Interviewer: The target is tRNA threonylcarbamoyladenosine biosynthesis protein TsaE: MTSLNFTLKNIHQAAQFVLKHAQSNILCFHGQMGAGKTTLIKAIIAQLTGDGAQANSPTFGLVNEYTNENGETLAYHFDLYRIEDEAEALDMGIEEYLYGDKTVFLEWPEKISGLLPDASHYQIDIIDQNERKIGLK

The starting antibody Fv, numbered sequentially along each chain, is: VH: QVKLVQSGAEVKKPGASVKVSCKASGYIFIFFDTAWVRQAPGQGLEWIGEIDLILDEINYAQKFQGRATMTADTSTSTVYMELSSLRSEDTAVYYCARNNLLEKALDVWGQGTTVTVSS VL: DIQMTQSPSSLSASVGDRVTITCQASQDIGKLLNWYQQKPGKAPKLLIYYARNLQSGVPSRFSGSGSGTDYTFTISSLQPEDIATYYCQQSISLPYTFGGGTKVEIK

In silico complex, binder last:
């Protein structure tokens, strides 16, 4: 299976698809603005924690750290839309996260294509108002 | 706490079938895959297959295809593995394990079920 | 199927020694390699995932490294409670496969 159609009602299937096909702790999400990248990432995190994850933003709102109910770091979520170049990403210390031992969710990974190690890449396409398609990229 | 509890030891004759159960607790059952791994006496670990309840996918190692059958009962959070046409070389400890898909690893294991096949 | 060749099959070392176990995959597995510890009479226990990431609660004397086809598991200072058999396992493709195991004993 290389792609899956989904809606908000069954978004957990898309979350499972992503996790099942992951071949790296770095998970990159491609798609146009409004495709549902952030919504899917939040659904994946909620599935892993049973809605117990707590977000905080230690670096000026550029990264969200999610912790489990025990306060242990589960994952980091970067939305790179507003980054202008790779130097800005380096200044925020992104390599510490990319080479760290925690899961990293990246939106707009093309902003740092020169800095990415091996990662799993996904494409989200808009089918209609309610339906999306997640696929391997 | 996250826990997998398996059914008790079984003694079977060649040609029979065995069905082992694995009851999950302490986590949302359908969000994780359940794998089965066996270990013959004095031998290493052998993956049998796994079941994904969200995607409705069941995968078996080729050598078990046609003999192993995995099912689940979501109302009791229990996975079953049935192995048919038993042979003496099927004598082993059978483990269920939770596949943590974020880690891509078997992060919680049941206690094991000893299956002995003898004439 | 991906074959996992683990070396050595057994070893004996003193408390405090550095212990090294190797695992070679028959093809590139992209660091999707796990290490398990199995003590006599017990189920296996996950120690390391993604080649080098320690599972929660695992002592820092355990470590992993490697890439491509060649992977290494190290115990920096062997302790009496580390007597066990250690297994590597690839998780890049089905069927998931294990190395043959390394039995670690104390002299």

Designer: Every structure and binding change here comes from computational prediction, not measurement.

Interviewer: True or false: VH L55T and L101D with VL Y49R weaken predicted binding.

Designer: True, greatly. The two leucines originally rest against the target helix at Q13, Q16, L19 and K20. Polar replacements may suit it poorly, but the candidate has no reliable pose to interpret.

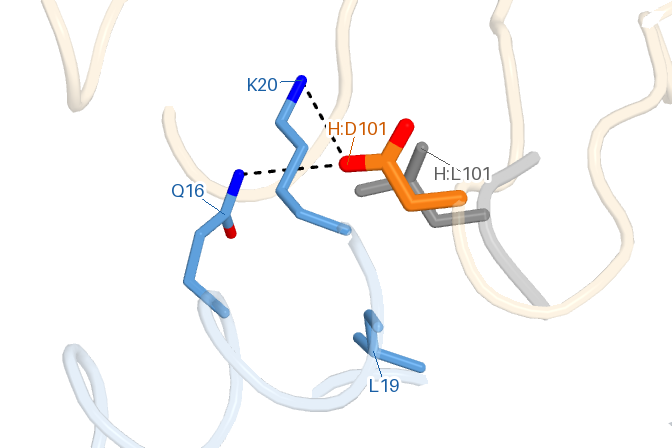
VH L101D near target Q16, L19 and K20, with the old side chain gray, the new orange and target residues blue. The close-ups each come from a single predicted structure, whose polar contacts are dashed; some don't hold up in repeat predictions, and the text doesn't count them.

Interviewer: Do VH I54V and L101I improve binding?

Designer: No, predicted binding worsens. Both positions keep their target neighbours, so the contacts don't explain it. The start remains the running best.

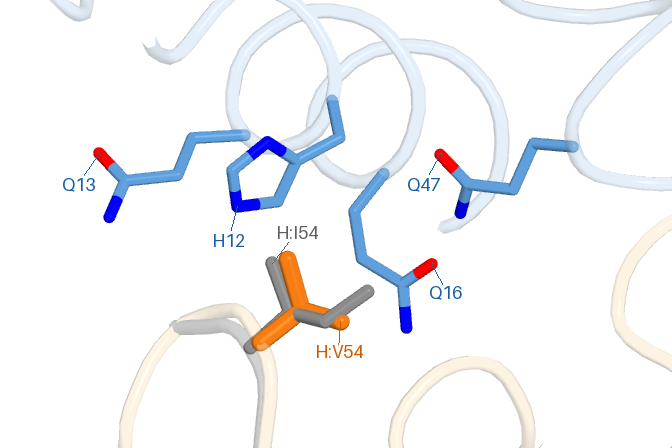
VH I54V near target H12, Q13 and Q16.

Interviewer: Is VH L55F with VL L32P predicted to strengthen or weaken binding?

Designer: To strengthen it greatly, making this the running best. The phenylalanine keeps target Q13 and Q16 and reaches F17, plausibly adding aromatic packing. The proline still meets target Q23, while neighbouring VL K31 gains a hydrogen bond to target S24. Either mutation could be responsible.

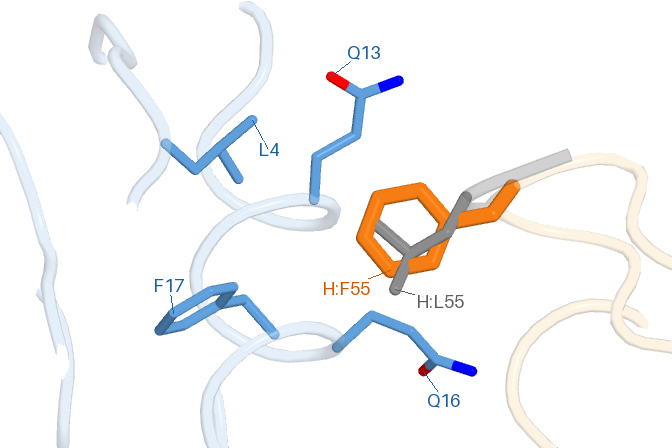
VH L55F near target Q13, Q16 and F17.

Interviewer: True or false: VH F55L with VL P32L and N53S weakens predicted binding.

Designer: True. With both leucines restored, the new contacts with target F17 and S24 disappear. The serine keeps a hydrogen bond to target D101's backbone but lacks asparagine's packing.

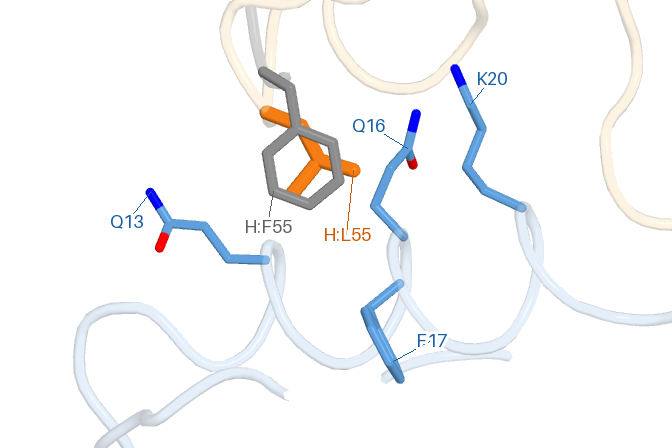
VH F55L near target Q13, Q16 and F17.

Interviewer: Do VH F55Q and VL R52Y improve binding?

Designer: No, modelled binding is worse. Glutamine retains only target Q16 among the ring's partners. Tyrosine loses arginine's hydrogen bonds to the target backbone at Y99 and G100.

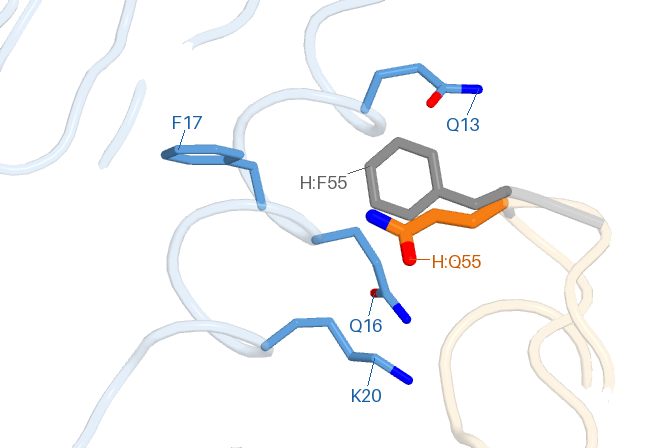
VH F55Q near target Q13, Q16 and F17.

Interviewer: Are VH F55L and L101W with VL K31Q predicted to strengthen or weaken binding?

Designer: To weaken it sharply. VH 55 loses target F17, and tryptophan, despite its size, keeps target L19 but not K20. The glutamine only grazes target S24, N25 and D118, where lysine makes hydrogen bonds.

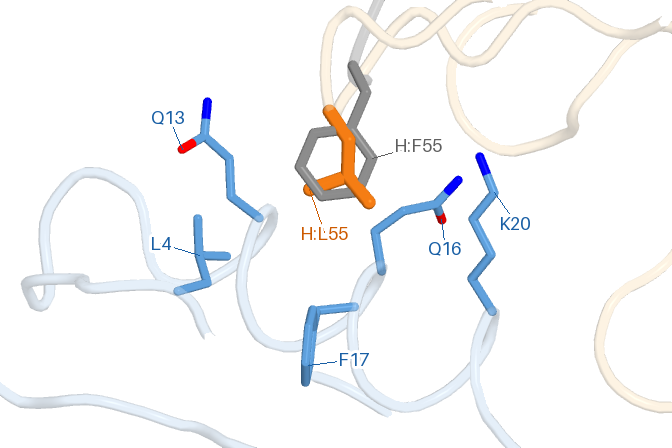
VH F55L near target Q13, Q16, F17 and K20.

Interviewer: True or false: VH K104F with VL N53G weakens predicted binding.

Designer: True. Phenylalanine lies against target A22, Q23 and S24 but cannot replace lysine's hydrogen bond to the backbone of target K20. Glycine gives up most contact with target D101.

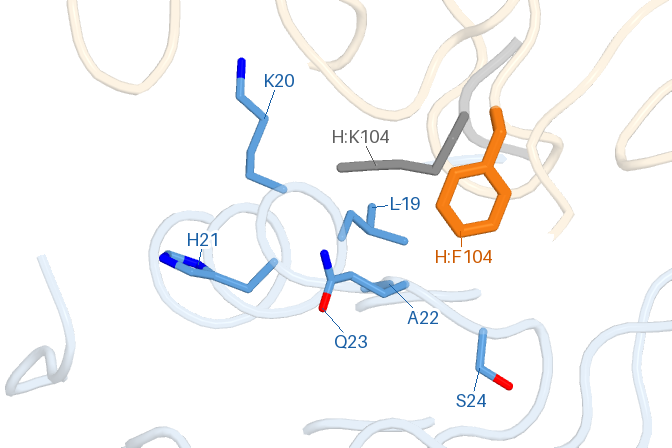
VH K104F near target K20, A22, Q23 and S24.

Interviewer: Do VH D33R and K104H improve binding?

Designer: No, predicted binding falls. Arginine puts a positive charge beside target K20, replacing a salt bridge, and VH E50 and D52 lose their bridges too. That probably outweighs a new bridge from VH E57 and histidine's extra hydrogen bonds to the target backbone.

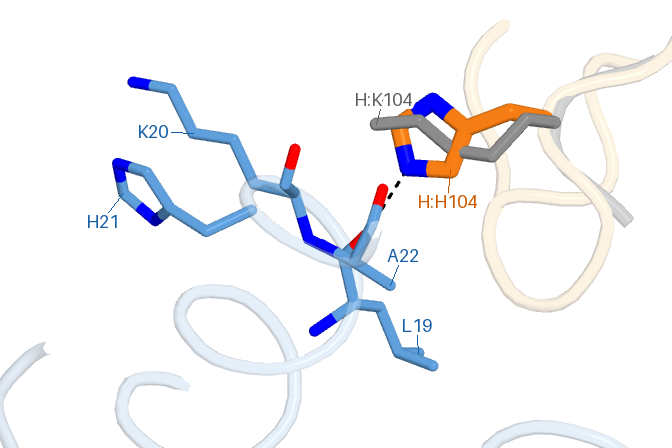
VH K104H near target L19, K20 and A22.

Interviewer: Is VH F31Y with VH I54V expected to strengthen or weaken binding?

Designer: It is expected to strengthen it, and both mutations join the running best. The ring still meets target H12 and Q47, and valine still meets target Q13 and Q16, leaving the gain unexplained.

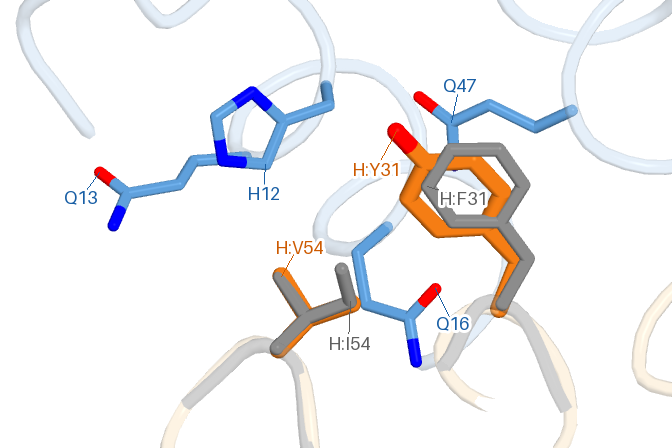
VH F31Y and I54V near target H12, Q13, Q16 and Q47.

Interviewer: True or false: VL K31Y, P32Y and Y49H weaken predicted binding.

Designer: True, by a wide margin. VL 31 loses its hydrogen bonds to target S24, N25 and D118, and VL 49 lets go of target D101. VL Y32 adds bonds to the target backbone at A22 and S24, apparently without compensating.

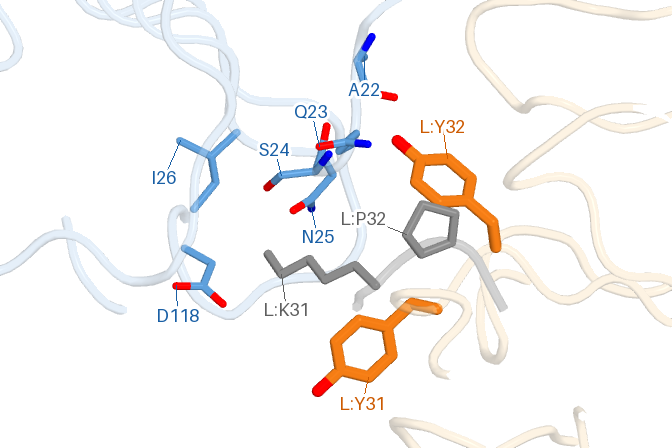
VL K31Y and P32Y near target A22, Q23, S24 and N25.

Interviewer: Do VL Y50G, N53H and L54V improve binding?

Designer: No, computed binding is far worse. Glycine removes a ring spanning target Q23, S24 and N25. I suspect that matters most, since histidine preserves the contacts with target D101 and the leucine only brushes it beforehand.

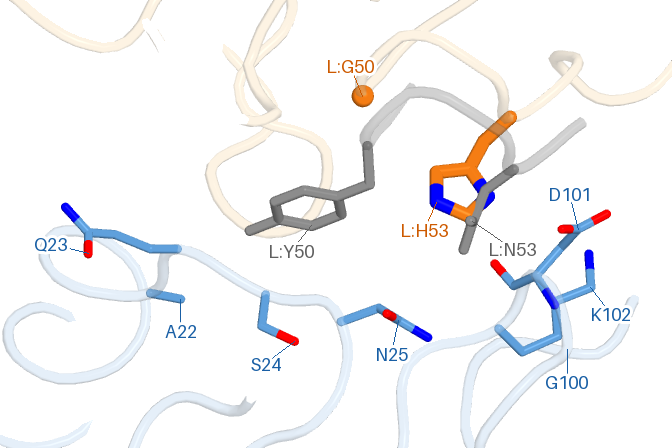
VL Y50G and N53H near target Q23, S24, N25 and D101.

Interviewer: Are VL K31I, Y49W and I92R predicted to strengthen or weaken binding?

Designer: To strengthen it, so this candidate becomes the running best. At framework position VL 49, tryptophan trades a hydrogen bond to target D101's backbone for packing across target N25, D101 and K102; its broad ring may suit those loops. Isoleucine drops lysine's hydrogen bonds but stays against target S24, and arginine keeps target Q23. VL R52 also gains a bond to target L98's backbone.

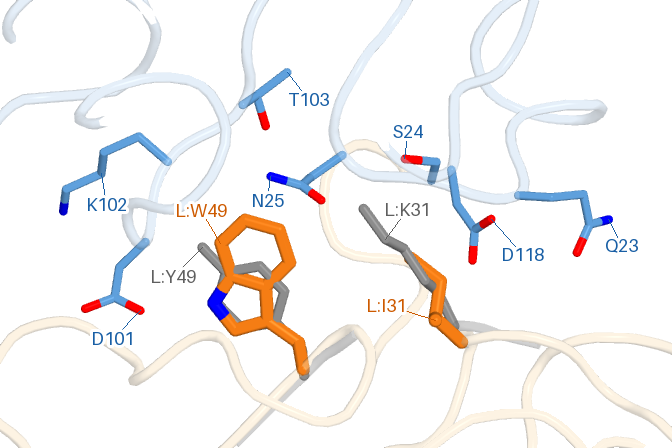
VL K31I and Y49W near target S24, N25, D101 and K102.

Interviewer: True or false: VH Y31F and V54I with VL I31K weaken predicted binding.

Designer: True. Lysine recovers its hydrogen bonds, but VH 31 loses target H12, and bonds from VL R52 to target L98 and VL L54 to target D101 disappear. No single reversal can be blamed.

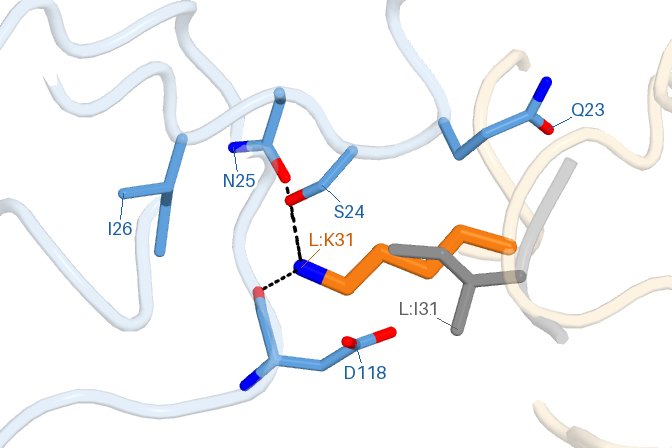
VL I31K near target S24, N25 and D118.

Interviewer: Do VH F32Y and K104L improve binding?

Designer: No, predicted binding worsens. Tyrosine adds a hydrogen bond to target L48's backbone, but leucine loses the one to target K20's. As with phenylalanine at VH 104, the missing donor may matter.

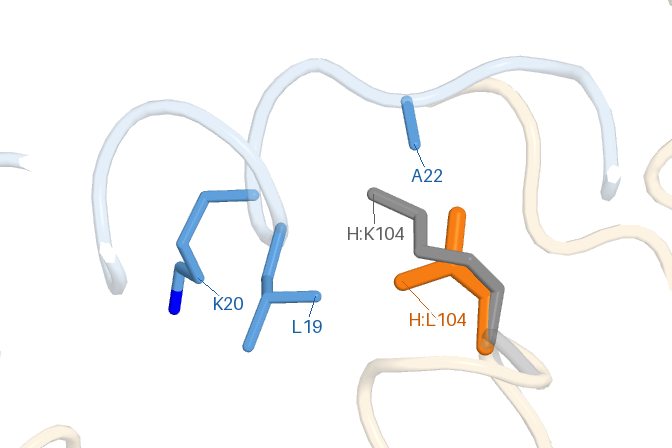
VH K104L near target L19, K20 and A22.

Interviewer: Which design comes out best overall?

Designer: The one carrying VH F31Y, I54V and L55F with VL K31I, L32P, Y49W and I92R, predicted to bind far better than the start: VH: QVKLVQSGAEVKKPGASVKVSCKASGYIFIYFDTAWVRQAPGQGLEWIGEIDLVFDEINYAQKFQGRATMTADTSTSTVYMELSSLRSEDTAVYYCARNNLLEKALDVWGQGTTVTVSS VL: DIQMTQSPSSLSASVGDRVTITCQASQDIGIPLNWYQQKPGKAPKLLIWYARNLQSGVPSRFSGSGSGTDYTFTISSLQPEDIATYYCQQSRSLPYTFGGGTKVEIK

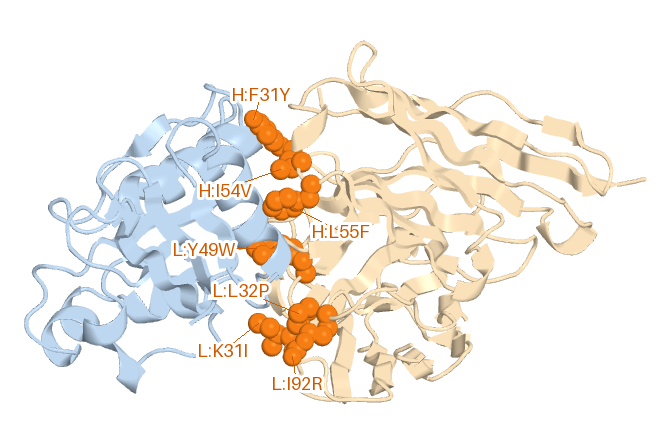
The final complex, with the target pale blue, the binder pale orange and mutated side chains as orange spheres.

Interviewer: What does this target want from a binder?

Designer: The predictions favor acidic residues at VH 33, 50 and 52 around target K20. Along that same helix they favor tyrosine at VH 31, valine at VH 54, leucines at VH 101 and 102, and phenylalanine at VH 55 reaching target F17. Against the target loops, they favor aromatic rings at VL 49 and 50 and proline at VL 32, with VH K104 and VL R52 donating hydrogen bonds to the target backbone.

They disfavor positive charge at VH 33, polar residues at VH 55, charge or extra bulk at VH 101, nonpolar residues at VH 104, and removing the VL 50 ring. Because the mutations come in groups, each individual preference remains an inference.